The starting design is a 125-residue nanobody that sits against the strands and helices of a DUF2007 domain-containing protein from Prolixibacteraceae. All structures and binding effects described here come from computation, not from experiment.

Target sequence: MNDHGKIVELYSGDEVTIQHLKQELEAAGIATMLKDGFNQGNAAGFVGGTPSVVELLVNEKDLLRAQEILKTIQGA

Starting nanobody: QVQLQESGGGTVQPGGSLKLSCSAAPEIARRFNVMGWFRQAPGQEREFVAGIIWLGGKTYYADSVKGRFTISRDNAMNAVYLQMNSVKAEDTAVYYCAARYSFTFSTRPEKYNYWGQGTQVTVSS

This is the structural model for those sequences.
Amino acid sequence: MNDHGKIVELYSGDEVTIQHLKQELEAAGIATMLKDGFNQGNAAGFVGGTPSVVELLVNEKDLLRAQEILKTIQGA
Amino acid sequence: QVQLQESGGGTVQPGGSLKLSCSAAPEIARRFNVMGWFRQAPGQEREFVAGIIWLGGKTYYADSVKGRFTISRDNAMNAVYLQMNSVKAEDTAVYYCAARYSFTFSTRPEKYNYWGQGTQVTVSS
Repeated sequence: MNDHGKIVELYSGDEVTIQHLKQELEAAGIATMLKDGFNQGNAAGFVGGTPSVVELLVNEKDLLRAQEILKTIQGA
Repeated sequence: QVQLQESGGGTVQPGGSLKLSCSAAPEIARRFNVMGWFRQAPGQEREFVAGIIWLGGKTYYADSVKGRFTISRDNAMNAVYLQMNSVKAEDTAVYYCAARYSFTFSTRPEKYNYWGQGTQVTVSS
């Protein structure tokens, strides 16, 4: 009934870095979700203004495998 | 549900020292990439005290504790410590250990996935 997969943050950072990590994880068969960390533009009432921080999320069932992949990338 | 265990709290004189410890259940310890200490005084919101990124060991401190508190880790024991030196009355609070899955450091309590039950530190003469 309920989706048993809890969505958790794996990393957050700039969009370029996030897109790279997303590509690597999905190439390994791990589904990802992005969450926009934009708060400043909305607080100021601006339309537009893209935040530089994006949250990279994964299902908790993939957490350990995703973390190992990121450790390999971060270690490079 | 409590999955981290703090210890070492108690009463200490102003200017004194105290060491807090935090250990994690083995089954969840391998998931942690950031650990930290928070504190909450009566009538206040929980505030960041110190943090450490597990990979590489980089540490972070709130301005109010820099130079007085030291966070450290023990990889073999899956434990983190908070050495509190030169304590002040304003350090009186419940101290919480917390951990997160993310590789990115954060000072925001809502970003932490696991929490301990808290240990009381009371600074009084």

Residues are numbered sequentially along each chain, not by an antibody scheme. The binder's CDR3 follows the target's strands, where Arg100 and Lys111 form salt bridges with target Glu9 and Glu55, respectively. Binder Ser102 hydrogen-bonds to Glu9, and Thr104 to the backbone of target Ser12. The binder's Tyr101 and Phe103 reach between strand and helix, while Arg30 and Arg31 of CDR1 rest on the helical surface around target Leu64. Each mutant is built on and compared with the template, meaning the best design so far.

With F103W in place, the binder is predicted to underperform the template by a wide margin. Phe103 pairs its backbone with that of target Leu10 and sets its ring among Leu10, Tyr11, Gln67, Leu70 and Lys71. The mutant cannot be placed reliably on the target, perhaps because the larger indole does not fit between strand and helix.

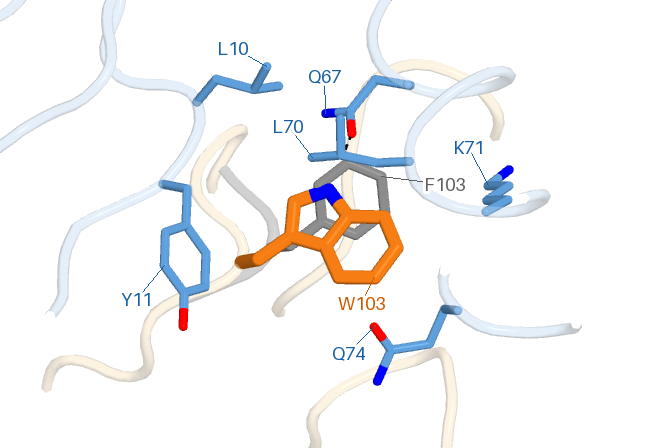
F103W, with the old side chain in gray, the new one in orange, and target residues including Leu10, Tyr11, Leu70 and Lys71 in blue. Here and below, any dashes link polar atoms that lie close in one sampled model; some don't hold up in repeat predictions, and the text doesn't count them.

Following K111H in CDR3, the target is expected to be bound far worse than by the template. Lys111 forms the salt bridge to target Glu55, and with histidine there no dependable binding mode emerges. Histidine is shorter and mostly uncharged at neutral pH, so it probably cannot sustain that pairing.

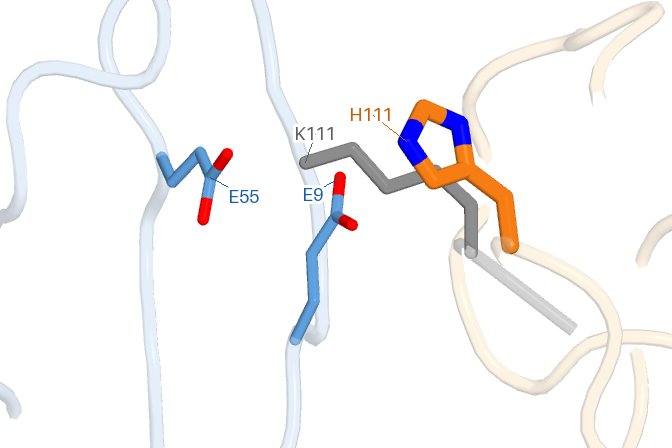
K111H beside target Glu9 and Glu55.

Swapping in R100K and Y101M leaves a much weaker predicted binder. In the template, Arg100 pairs with target Glu9, while Tyr101 lies against Val8 and Leu63, hydrogen-bonds to Glu60 and uses its backbone to bond to Gln67. Lysine keeps the charge with less reach, and methionine has neither ring nor hydroxyl. Either could be responsible, and the mutant's placement is too uncertain to say which.

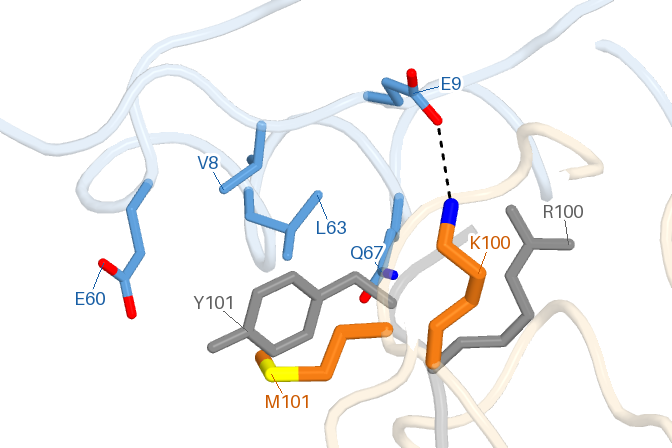
R100K and Y101M with target Val8, Glu9, Glu60, Leu63 and Gln67.

For the mutant carrying R30S, F103L and T104E, computed binding deteriorates sharply. No convincing complex forms. The replacements shorten the side chain that touches target Leu64, trim the one between strand and helix, and put a carboxylate where threonine bonds to the Ser12 backbone. Their effects cannot be separated here.

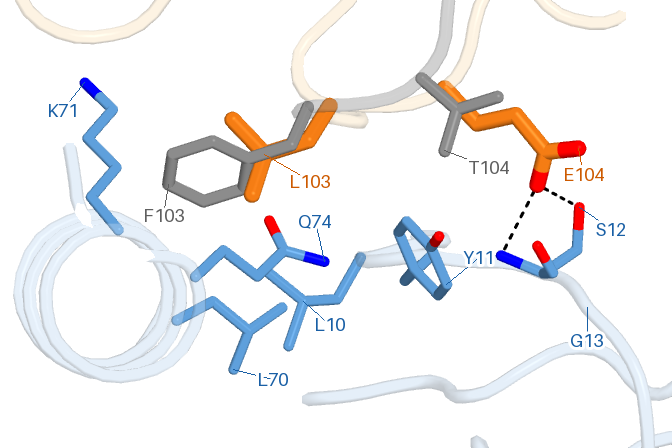
F103L and T104E near target Leu10, Tyr11, Ser12, Leu70 and Lys71.

When L55F and T107S are present, the binder's modelled hold on the target stays about the same. Neither position 55 in CDR2 nor position 107 in CDR3 makes lasting contact with the target before or after, which fits the neutral result. The starting design remains the template.

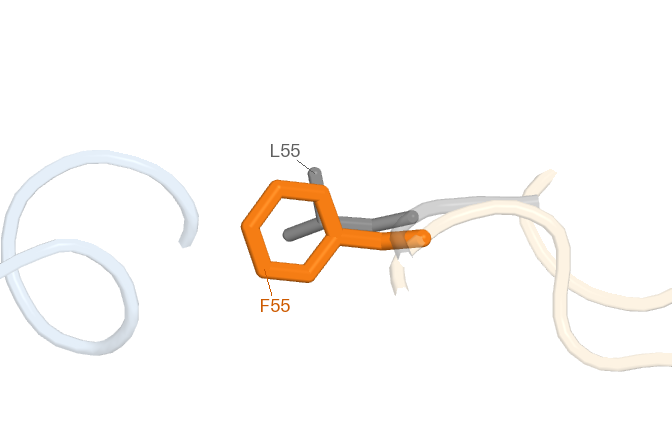
L55F, with no target residue close enough to be drawn.

With N33Y and R100K in place, the binder is predicted to fall far short of the template. Asn33 in CDR1 only grazes target Gln67 and Lys71, and a tyrosine may crowd that helix. Lysine may also be a poor stand-in for Arg100 opposite target Glu9. The mutant has no well-defined position on the target, so both explanations stay open.

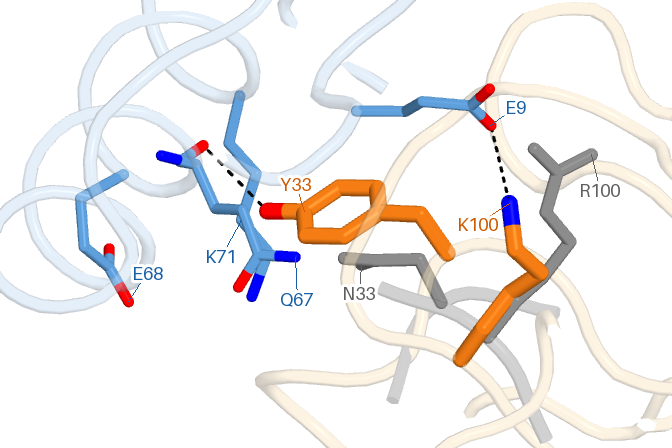
N33Y and R100K with target Glu9, Gln67, Glu68 and Lys71.

Following N33S, W54L and L55F, the target is expected to be bound better than by the template. The small Ser33 turns a glancing contact into a hydrogen bond with target Gln67. Phe55 now leans on target Lys71, whose long aliphatic stem suits an aromatic ring. Position 54 in CDR2 makes no persistent contact as either residue. No single replacement can take the credit, and all three pass into the new template.

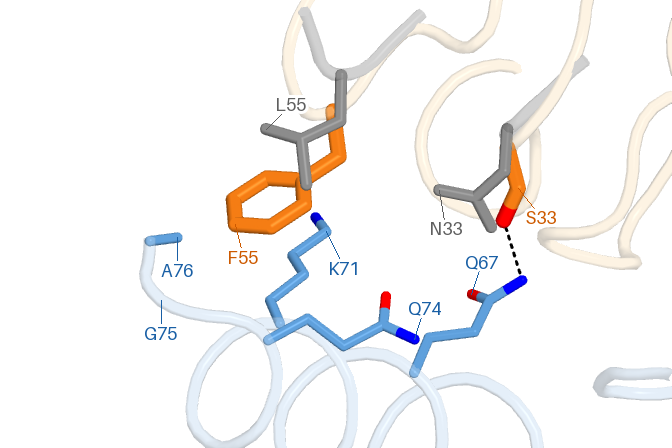
N33S and L55F near target Gln67, Lys71, Gln74 and Gly75.

Swapping in R31E and K111H makes the nanobody a far weaker binder in the prediction. In the template, Arg31 touches target Leu63 and bonds through its backbone to Gln67, while Lys111 pairs with target Glu55. The mutant finds no reliable seat. K111H was damaging alone and may be explanation enough, although a glutamate near target Glu60 could add repulsion.

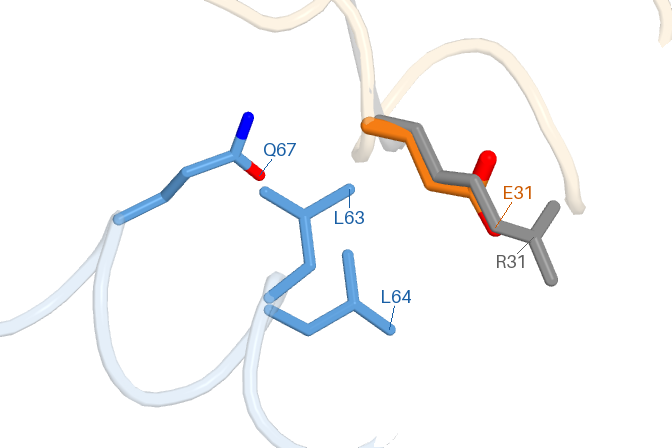
R31E, laid onto the earlier design's pose, with target Leu63, Leu64 and Gln67.

For the S33N and F55L mutant, predicted binding persists essentially unchanged. Asn33 gives up the hydrogen bond to target Gln67, and Leu55 only brushes Lys71 and Gln74. These contacts therefore seem to count for little in this setting. Since the mutant differs from the start only by W54L, that replacement may have contributed to the earlier gain, though no contact explains how. The template keeps Ser33 and Phe55.

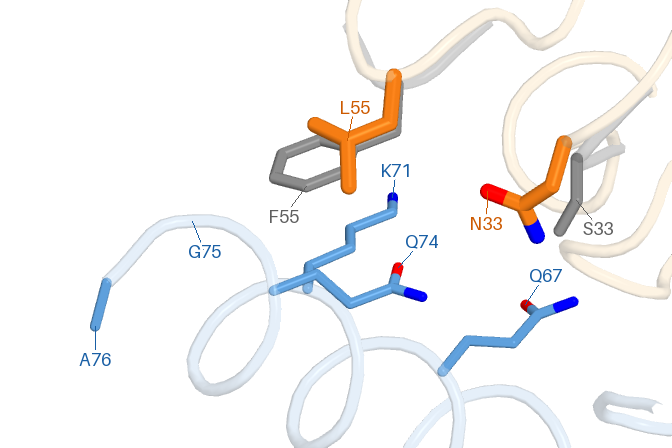
S33N and F55L near target Gln67, Lys71 and Gln74.

Provided F103L is present, the binder's hold on the target is predicted to tighten. Leu103 keeps the backbone bond to target Leu10 and still nestles against Leu70 and Lys71, while shedding the ring's packing against Leu10 and Gln67. A smaller, flexible hydrophobe may fit this space with less strain, consistent with the poor showing of tryptophan. F103L joins the template. The earlier loss with R30S and T104E now points toward one or both of those, though the background differed.

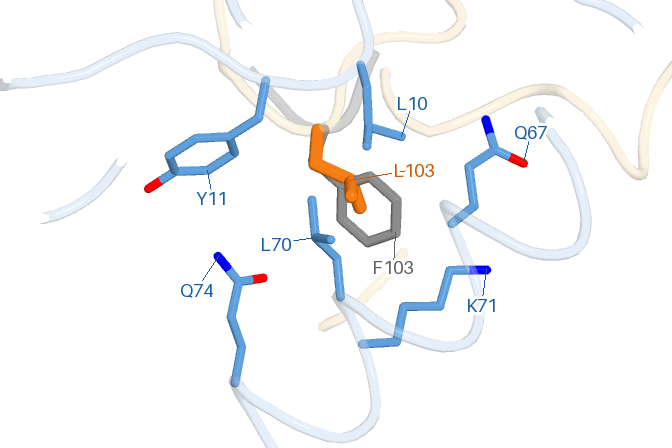
F103L among target Leu10, Tyr11, Gln67, Leu70 and Lys71.

With F55Y, Y101W and T104F in place, the modelled binder greatly underperforms the template. Its position on the target is unresolved. All three side chains grow: one gains a hydroxyl near target Lys71 and Gly75, one trades the hydroxyl that bonds to Glu60 for a wider ring, and one loses the hydroxyl beside the Ser12 backbone. Crowding and lost hydrogen bonds are both plausible causes.

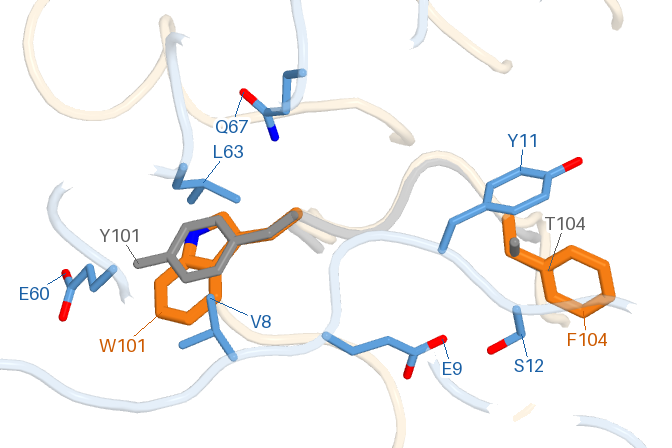
Y101W and T104F with target Val8, Tyr11, Ser12, Glu60 and Leu63.

Following S33W and R108L, the target is expected to be bound much less well than by the template. Ser33 hydrogen-bonds to target Gln67, whereas Arg108 in CDR3 has no regular partner on the target. No trustworthy complex emerges. As with N33Y, a large ring may be too much beside the helix, but neither aromatic replacement was made alone.

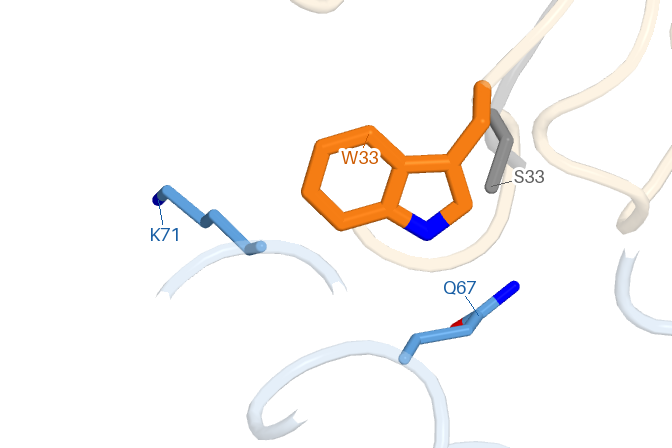
S33W beside target Gln67 and Lys71.

Swapping in S33N and F55L, this time alongside Leu103, leaves a weaker predicted binder. Asn33 hydrogen-bonds to target Lys71 instead of Gln67, and Leu55 still meets Lys71 but does not reach Gly75 as phenylalanine does. Binder Arg31 gains a contact with target Leu64, apparently without making up the difference. The same pair was neutral alongside Phe103, so the value of Ser33 and Phe55 seems to depend on how CDR3 sits.

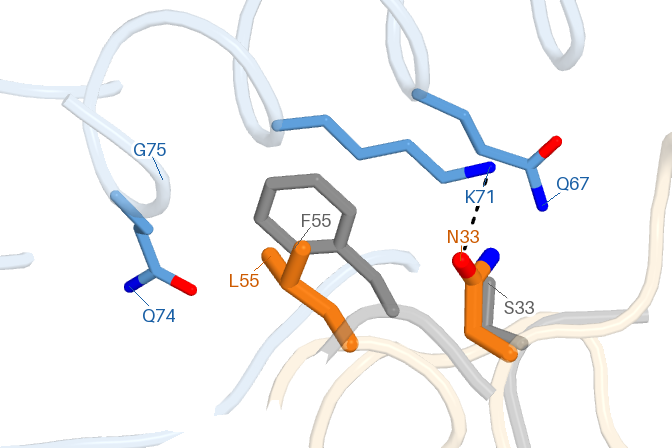
S33N and F55L with target Gln67, Lys71, Gln74 and Gly75.

For the R31H and S102H mutant, computed binding deteriorates severely. In the template, Ser102 lies close along the target strand, hydrogen-bonding to Glu9 and to the Leu10 backbone, and Arg31 reaches target Leu63. An imidazole may be too bulky for the first site or too short for the second. The mutant yields no clear arrangement from which to judge.

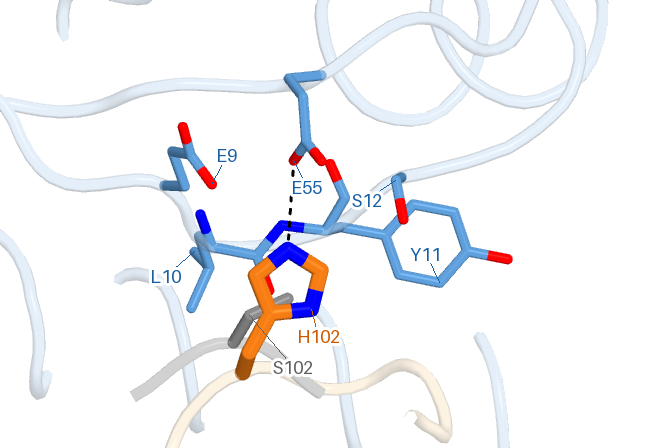
S102H near target Glu9, Leu10, Tyr11, Ser12 and Glu55.

When Y101F and L103E are present, the binder's hold is predicted to loosen greatly. Phe101 retains the contacts with target Val8, Leu63 and Gln67 but has no hydroxyl for Glu60. Glu103 keeps the backbone bond to Leu10 and touches Leu70, yet loses Lys71 and brings a charge into a largely hydrophobic site. Elsewhere, binder Ser102 loses its bond to the Leu10 backbone and Arg31 picks up target Leu64. Either the missing hydroxyl or the cost of burying a carboxylate could explain the drop.

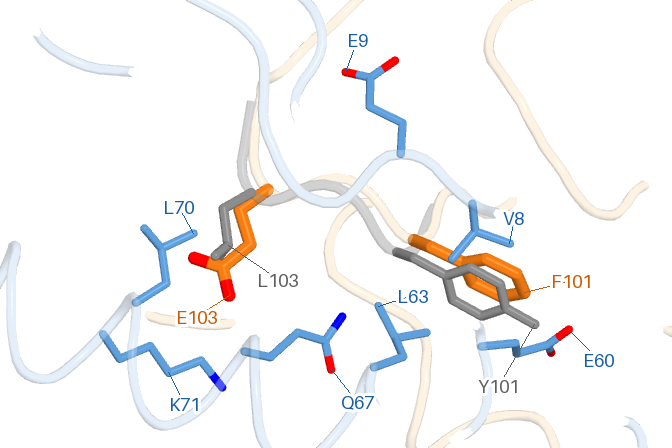
Y101F and L103E with target Val8, Glu60, Leu63, Leu70 and Lys71.

With A29S, Y101T and L103I in place, the binder is predicted to trail far behind the template. Position 29 in CDR1 stays out of the interface. Thr101 keeps target Leu63 and Gln67 and bonds to the Glu9 backbone, but loses Val8 and Glu60. Ile103 exchanges contact with target Lys71 for Tyr11, and binder Ser102 adds contacts with Glu9 and Leu10. The loop seems to favor the strand at the expense of the helical surface, and the new contacts apparently do not compensate.

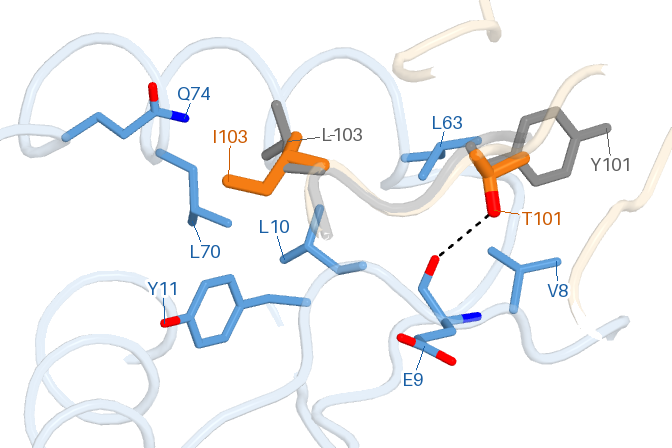
Y101T and L103I among target Val8, Glu9, Tyr11, Leu63 and Leu70.

Following T104S, the target is expected to be bound about as well as by the template. Serine makes the same hydrogen bond to the backbone of target Ser12, which suggests that the hydroxyl is the useful part and the methyl group is dispensable. The template retains Thr104.

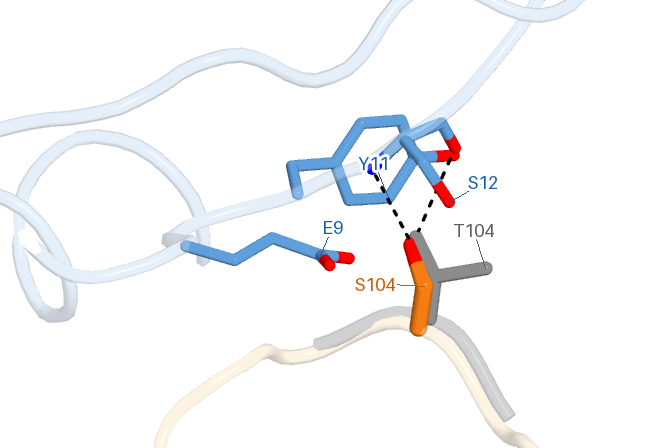
T104S beside target Glu9, Tyr11 and Ser12.

Swapping in S102T leaves a much weaker binder in the modelled complex. Threonine presses against target Glu9, Leu10 and Tyr11, and a bond to the Glu9 backbone replaces serine's bonds to the Glu9 side chain and Leu10 backbone. Farther away, binder Tyr101 loses its bond to Glu60 and Arg31 loses touch with Leu63. One extra methyl group appears enough to shift the loop and disturb its hold on the helical surface.

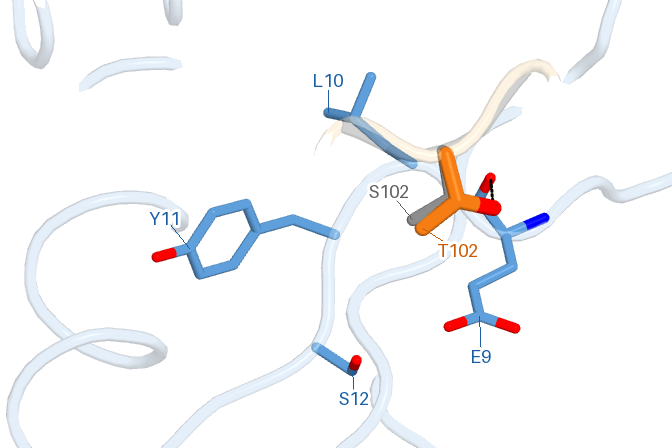
S102T against target Glu9, Leu10, Tyr11 and Ser12.

For the F32I and T107S mutant, predicted binding improves. Neither position holds a steady contact with the target before or after, but binder Arg31 gains contact with target Leu64. Its neighbor Ile32 may adjust the shape of CDR1, and T107S was earlier part of a neutral pair. Still, neither replacement is isolated, and the Leu64 contact also appears in poorer mutants, so the contacts do not fully explain the gain. Both replacements are kept.

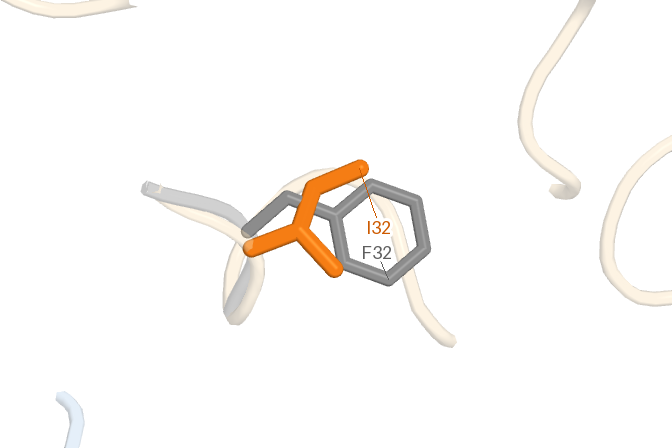
F32I, with no target residue near enough to be shown.

This last template is the best design overall. It carries F32I, N33S, W54L, L55F, F103L and T107S, has a confidently modelled interface, and is predicted to bind far better than the start.

Final nanobody: QVQLQESGGGTVQPGGSLKLSCSAAPEIARRISVMGWFRQAPGQEREFVAGIILFGGKTYYADSVKGRFTISRDNAMNAVYLQMNSVKAEDTAVYYCAARYSLTFSSRPEKYNYWGQGTQVTVSS

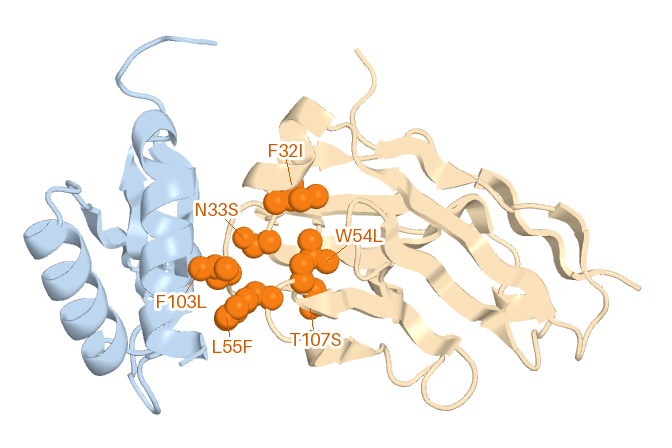
The whole final complex, with the target in pale blue, the binder in pale orange, and side chains that differ from the start as orange spheres.

The predictions favor a binder whose CDR3 fits closely along the target strand from Val8 to Ser12 while keeping hold of the helical surface. On the binder, that means tyrosine at 101 to span target Val8, Leu63 and Glu60, a small serine at 102, a moderately sized hydrophobe such as leucine at 103 against target Leu70 and Lys71, and threonine or serine at 104 for the Ser12 backbone. Long, positive side chains, Arg100 and Lys111, meet target Glu9 and Glu55. Around this core, the favored design rests Arg30 and Arg31 on target Leu64, with Ser33 facing Gln67 and Phe55 facing Lys71. The binder's Ile32, Leu54 and Ser107 accompany predicted gains without steady contacts of their own.

The clearest things to avoid, each predicted to be very costly alone, are tryptophan at 103, threonine at 102 and histidine at 111. On the weaker evidence of combined replacements, the predictions also disfavor replacing Arg31, Arg100 or Tyr101, placing large rings at 33 or 104, and bringing a negative charge to 103 or 104.